The target is a DUF5069 domain-containing protein from Blastopirellula.

Target sequence: MTDSDFFLDDGYFETGHISALDGVHGELHFVYRPMIHADKEAYYELAKRADVAPTTAIATFVTRHLQEWSLARPIEVEQVERLRPRLLERLFYIVMGEIASDQEATDLKN

Starting nanobody, numbered sequentially along the chain: EVQLVESGGGLVQAGGSLRLSCVASGIITDDDGMAWYRQPPGNERDWVATIYRSAALYADSVKGRFTVSRDNAKNTLYLQMNSLEPEDTATYYCWDRKREIWGQGTLVTVSS

In silico complex, binder last:
Amino acid sequence: MTDSDFFLDDGYFETGHISALDGVHGELHFVYRPMIHADKEAYYELAKRADVAPTTAIATFVTRHLQEWSLARPIEVEQVERLRPRLLERLFYIVMGEIASDQEATDLKN
Amino acid sequence: EVQLVESGGGLVQAGGSLRLSCVASGIITDDDGMAWYRQPPGNERDWVATIYRSAALYADSVKGRFTVSRDNAKNTLYLQMNSLEPEDTATYYCWDRKREIWGQGTLVTVSS
């Protein structure tokens, strides 16, 4: 067990992987900073605003927490909003710390 | 204006190795996400590998065979390609996310 199994200190980041889903979306590899409770509170405050679309609130926090991804597009709210819905939903829940990302294919051989 | 110049491509037999270099004309740092992409003949440009700080990410098709690295003192990004297969034949491009710039590409041909 490491300290990062319990704490998310400033500067911490993780790598993530979402496998391709045939007919739905391609594979995605990324680097992200997981949300802490304060980040979730800030998300909920943004999502309550009548002048902010729900998808824009999600994309705003995904954008804030992504450091890199395997796509050539810039990491910006407008580009994140254009992700296929199932891919965006998975990415958001991974960034929130609600689900784990997919296992790497090479792990299956061990 | 910063430019990226790739080199190291060529013709190699299957099972062989090549090392590609991408030299930036300006300073690069660990906070510059940098990547390799490749465009097989007649196809779209595909992501190969990304380096960002201590993280290296690889497309499933190249993981275990390719290694991305960089030398910030030389403003250079590298791609070590081992166990090459004919399917790796492509023009390989260097990309800098922060500056949103591409290099001109270097052709890799893997013969059977």
């Amino acid at each position: 067990m490491t300290d990062s199994d319990f704490f998310l200190d400033d500067g911490y980041f993780e790598t993530g992987h979402i496998s391709a889903l045939d007919g739905v979306h391609g594979e995605l590899h990324f680097v992200y900073r997981p949300m802490i409770h304060a980040d979730k509170e800030a998300y909920y405050e943004l999502a309550k605003r009548a002048d902010v679309a729900p998808t824009t609130a999600i994309a705003t926090f995904v954008t804030r927490h992504l450091q890199e991804w395997s796509l050539a597009r810039p990491i910006e709210v407008e580009q994140v909003e254009r992700l296929r819905p199932r891919l965006l939903e998975r990415l958001f829940y991974i960034v929130m710390g609600e689900i784990a990302s997919d296992q790497e294919a090479t792990d299956l051989k061990n | 204006e910063v430019q990226l110049v790739e080199s190291g491509g060529g013709l190699v037999q299957a099972g062989g190795s090549l090392r590609l270099s991408c030299v930036a004309s300006g300073i690069i740092t660990d906070d510059d996400g940098m990547a390799w992409y490749r465009q097989p003949p007649g196809n779209e440009r595909d992501w190969v590998a990304t380096i960002y700080r201590s993280a290296a990410l690889y497309a499933d098709s190249v993981k275990g065979r390719f290694t991305v690295s960089r030398d910030n003192a030389k403003n250079t990004l590298y791609l070590q390609m081992n166990s090459l297969e004919p399917e790796d034949t492509a023009t390989y491009y260097c990309w800098d996310r922060k500056r949103e710039i591409w290099g001109q590409g270097t052709l890799v041909t893997v013969s059977s």

Every structure and binding outcome here was predicted by computer, and none was measured.

The first mutant, S54F+Y58N, kept predicted binding steady and was not adopted. Like serine, F54 only grazed target F13. N58 made a backbone hydrogen bond to target H29, and binder D60 gained hydrogen bonds to target H17 and H29, without net benefit.

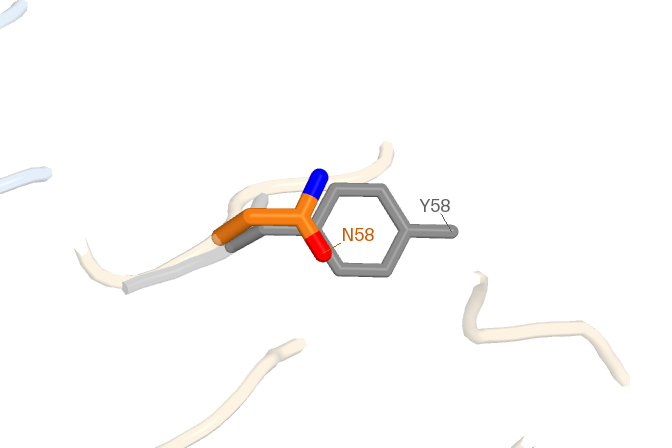
Y58N, with no target residue near enough to draw; close-ups show old side chains gray, new ones orange and target residues blue. Only one of the repeated predictions is pictured each time, with dashes for its possible hydrogen bonds; the description keeps to bonds found in a majority of the models.

R53K+A59L greatly helped predicted binding and became the current lead. Lysine rested against target F13 as arginine had, while L59 packed against target E27, which alanine had hardly reached. Binder D60 again bonded to target H17 and H29. Leucine's reach may have outweighed lost contacts at binder Y37 and W102, though neither replacement was tested alone.

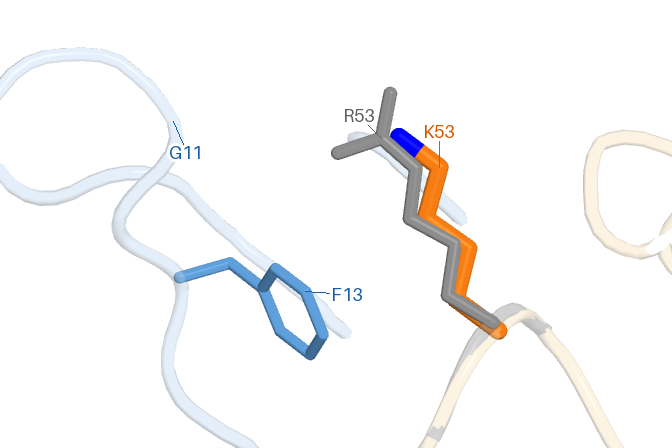
R53K beside target G11 and F13.

Once R97V was made, the binder was expected to grip far more loosely than the current lead, and no reliable complex emerged. In CDR3, R97 had formed a salt bridge with target E68 and hydrogen bonds to the backbone of target W69, L71 and R73. A short, nonpolar valine side chain can do neither.

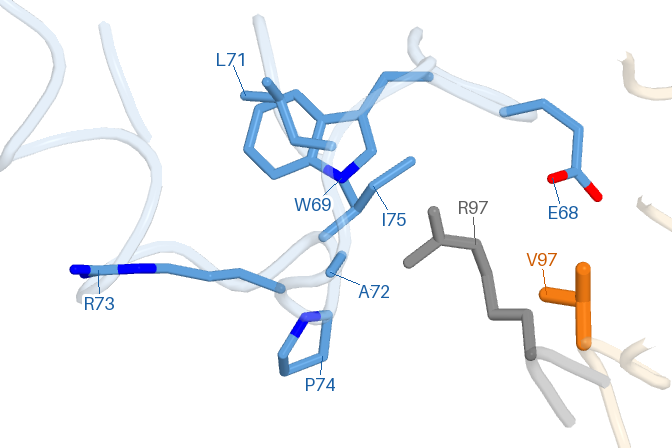
R97V with target E68, W69, L71 and R73.

After A56L+E100N, the modelled interface was more stable, and this mutant became the current lead. Neither position touched the target consistently, before or after. Binder A55 newly packed against target V31, but the contacts did not clearly explain the gain.

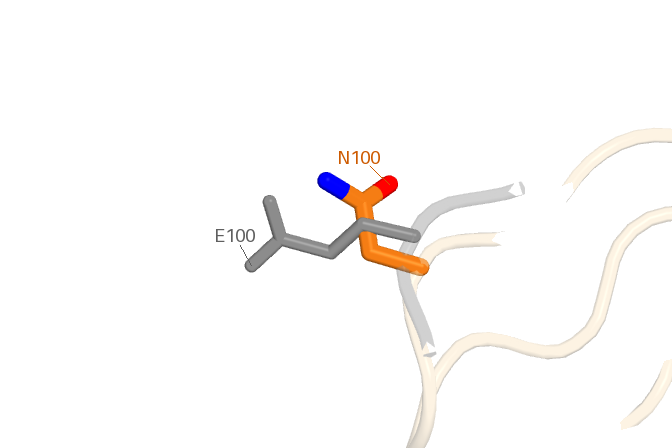
E100N, with no target residue near enough to draw.

As for A55V+L57F, predicted binding ended up much worse. F57 kept leucine's contacts with target T15, H29, F30 and V31, while V55 traded target V31 for F13 and T15. Binder Y52 lost its hydrogen bond to target Q67, and binder K53 left target F13, suggesting that the added bulk displaced CDR2.

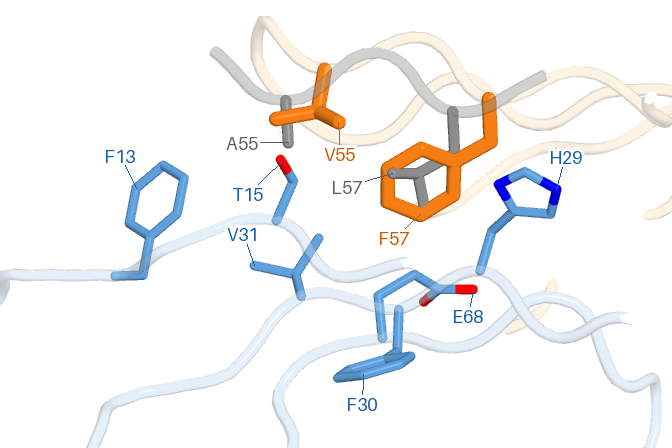
A55V+L57F with target F13, T15, H29, F30 and V31.

Here S54T+L59A lowered predicted binding. Threonine, like serine, only brushed target F13, whereas alanine gave up leucine's packing against target E27. That fitted a useful role for L59, although threonine could have shared the blame.

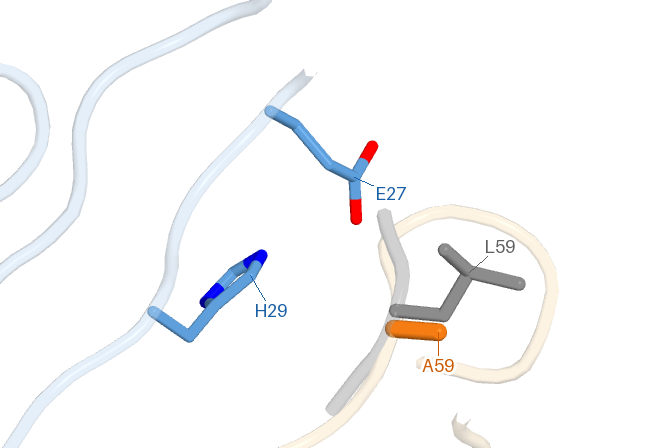
L59A beside target E27 and H29.

G33Q+Y52T badly hurt predicted binding, leaving the binder without a dependable placement. G33, in CDR1, had lain just within reach of target E68. Y52 had packed against target V31, Q67 and E68 and hydrogen-bonded to Q67. Crowding by glutamine, loss of the broad ring, or both could have been responsible.

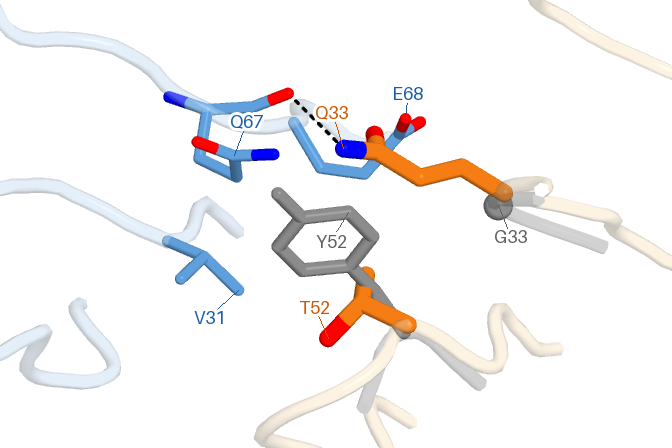
G33Q+Y52T with target V31, Q67 and E68.

With A55L+L59N, the predicted grip was far looser than the current lead's, and the complex could not be modelled convincingly. Leucine may have been too large where A55 met target V31, while polar asparagine may have replaced L59 poorly against target E27.

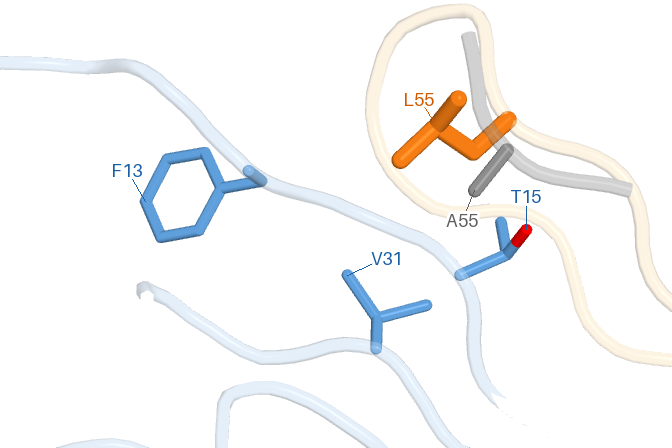
A55L near target F13, T15 and V31.

The interface after L57T was predicted to be much less stable. Leucine had spanned target T15, H29, F30 and V31, but threonine reached only T15. Nearby, binder L59 and D60 lost contacts with target E27, and D60 with target H17. Leucine's nonpolar bulk therefore seemed to seat its neighbours too.

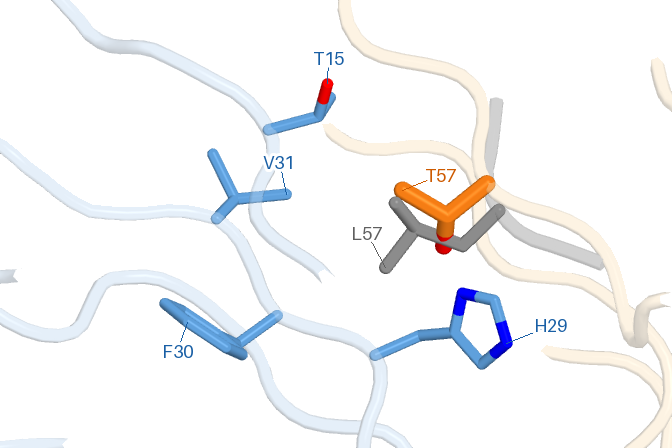
L57T with target T15, H29, F30 and V31.

As for G33V, the binder was expected to bind much worse, and its position became uncertain. Glycine had left a little room beside target E68. Valine's branched, nonpolar side chain probably crowded that space while offering the carboxylate no hydrogen bond.

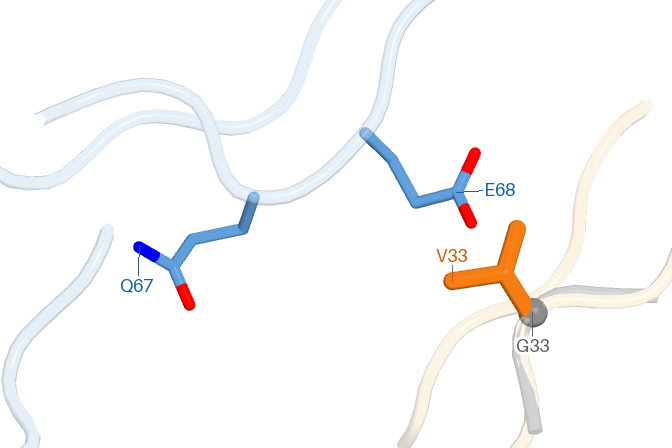
G33V laid onto the earlier design's pose, beside target Q67 and E68.

Here S54D+L57F sharply lowered predicted binding and gave no trustworthy complex. Aspartate put a charge where serine had skimmed target F13, and phenylalanine put a rigid ring where leucine had fitted target T15, H29, F30 and V31. Both mutants containing F57 fared badly, though each carried another replacement.

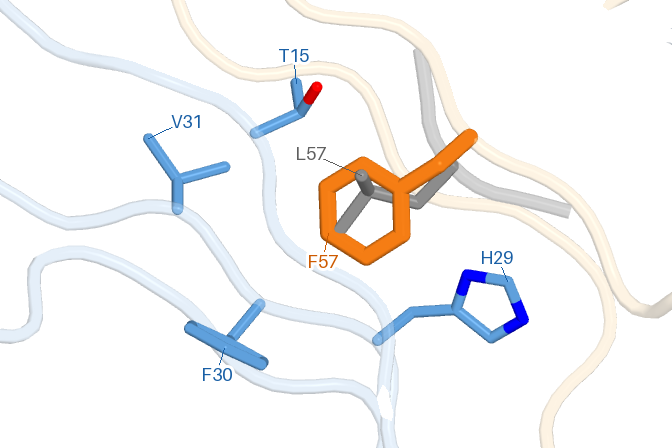
L57F with target T15, H29, F30 and V31.

L57V+R97M severely hurt predicted binding, with no credible docking arrangement. Valine shortened the side chain that had covered the patch around target F30. Methionine kept much of arginine's length, but lacked its charge for target E68 and its hydrogen-bond donors for the nearby backbone.

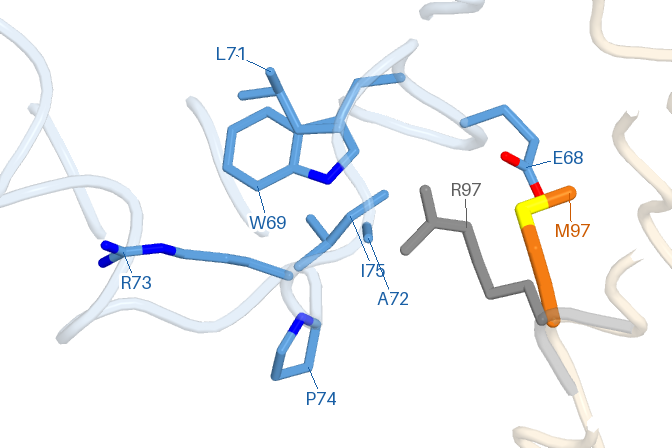
R97M laid onto the earlier design's pose, with target E68, W69, L71 and R73.

Once K53W+R97I was made, the expected grip was far weaker than the current lead's, and the binder found no clear seat. Tryptophan added bulk where lysine had met target F13. Isoleucine removed arginine's salt bridge and backbone bonds, which, judging from R97V, may have been damaging enough.

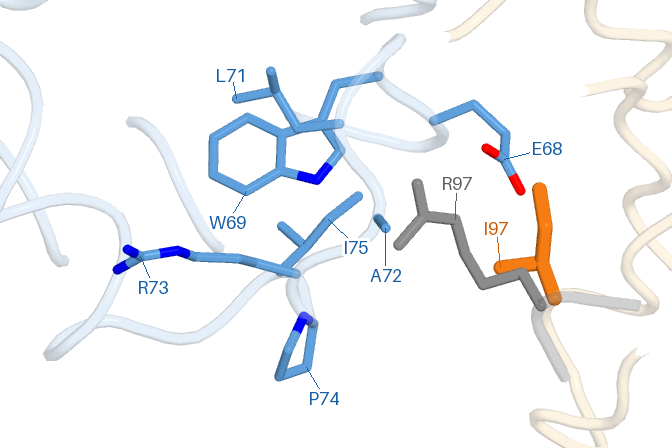
R97I laid onto the earlier design's pose, with target E68, W69, L71 and R73.

After A55T+L59N, the modelled interface was far less stable, with no well-defined arrangement. A55 had packed against target V31, and L59 against target E27. Every larger residue tried at binder position 55 had now accompanied a steep loss, but always with another replacement, so crowding remained an inference.

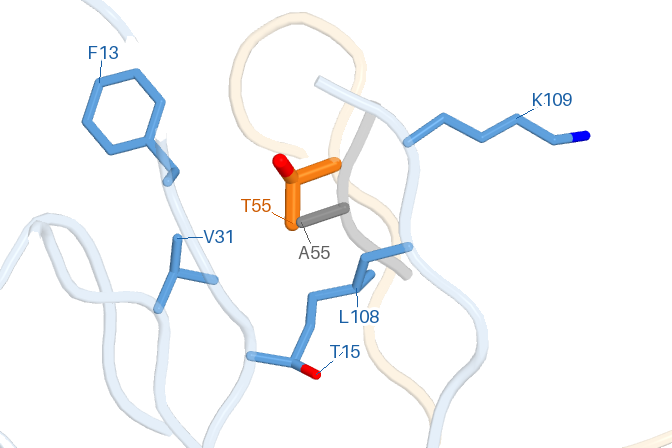
A55T near target F13, T15 and V31.

As for L57Y, predicted binding came out much worse, and the binder could not be placed reliably. Tyrosine's long ring and hydroxyl presumably overfilled leucine's site against target T15, H29, F30 and V31. Together with L57T, this suggested a site selective for size and shape.

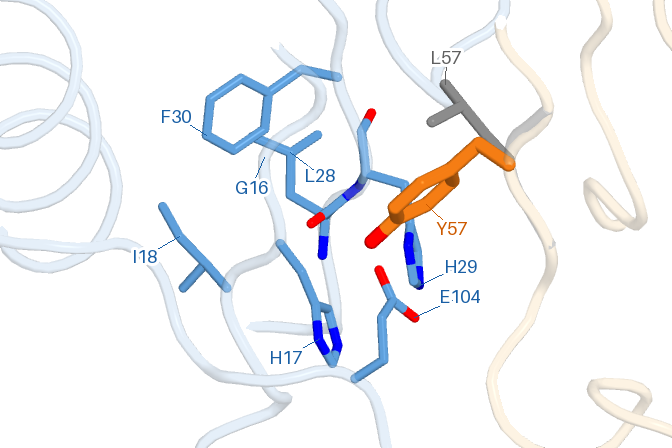
L57Y laid onto the earlier design's pose, with target H17, H29 and F30.

Here Y58W+W95A greatly lowered predicted binding. In the current lead, Y58 made a backbone hydrogen bond to target H29, which W58 hardly touched. Alanine lost W95's packing against target A72. Binder Y37 switched backbone partners from target A72 to W69 and L71, and binder A55 and L59 lost their packing, suggesting a wider shift.

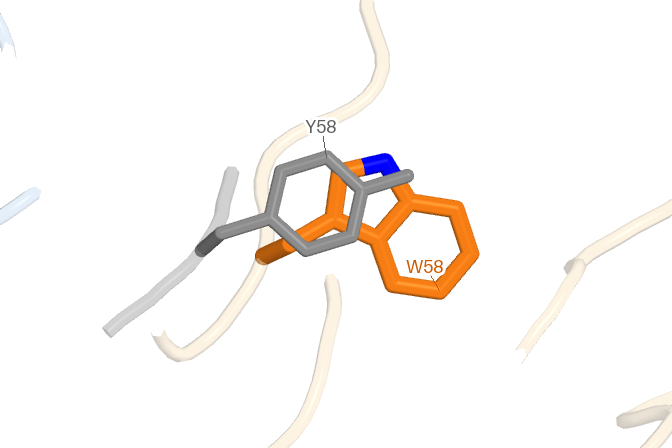
Y58W, with no target residue near enough to draw.

G33S helped predicted binding and became the current lead. Serine hydrogen-bonded to target E68, which glycine had scarcely contacted, although binder Y52 lost its bond to target Q67 and binder A55 left target V31. Unlike valine or glutamine, serine was apparently both small enough to fit and polar enough to engage the carboxylate.

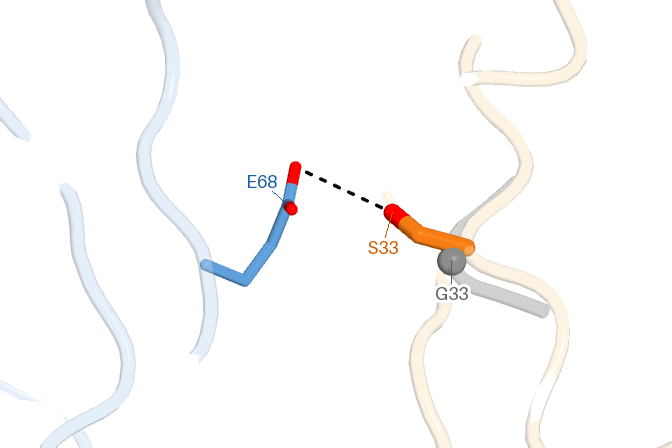
G33S beside target E68.

With Y52R+S54V, the binder was expected to grip far more loosely than the current lead. Arginine hydrogen-bonded to target Q67 but lost tyrosine's packing against target V31, Q67 and E68. S54 had by then acquired a hydrogen bond to the backbone of target K109, whereas valine merely grazed target F13. Either loss could have mattered.

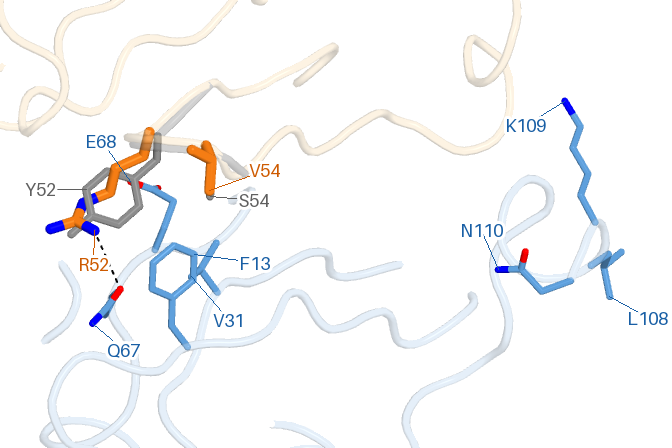
Y52R+S54V with target F13, V31, Q67, E68 and K109.

The best design carried G33S+R53K+A56L+A59L+E100N and was predicted to bind far better than the starting nanobody, with a confidently modelled interface.

Final sequence: EVQLVESGGGLVQAGGSLRLSCVASGIITDDDSMAWYRQPPGNERDWVATIYKSALLYLDSVKGRFTVSRDNAKNTLYLQMNSLEPEDTATYYCWDRKRNIWGQGTLVTVSS

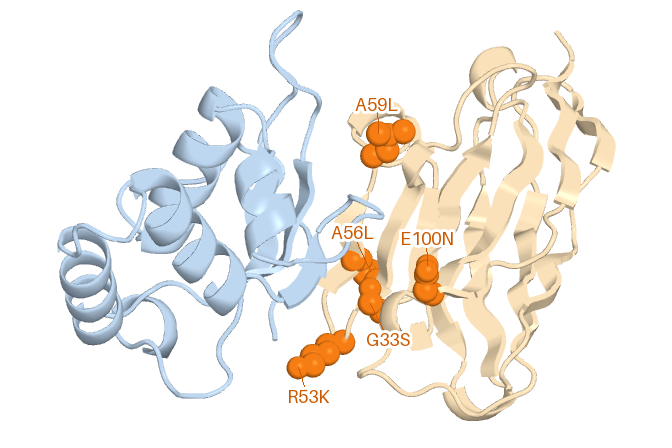
The final complex, with the target pale blue, the binder pale orange and side chains differing from the start as orange spheres.

For this target, the predictions favored three features supported by single replacements. Binder position 97 wanted arginine, pairing with target E68 and bonding to the backbone of W69, L71 and R73. Position 57 wanted leucine's medium-sized, nonpolar shape against target T15, H29, F30 and V31. Position 33 wanted a small hydrogen-bond donor, serine, beside target E68.

Paired replacements gave less certain support for binder Y52 against target V31, Q67 and E68, binder W95 against target A72, and binder L59 against target E27, with small residues at binder positions 54 and 55. The predictions argued against nonpolar substitutes for R97, shorter or aromatic substitutes for L57, and anything bulkier than serine at position 33.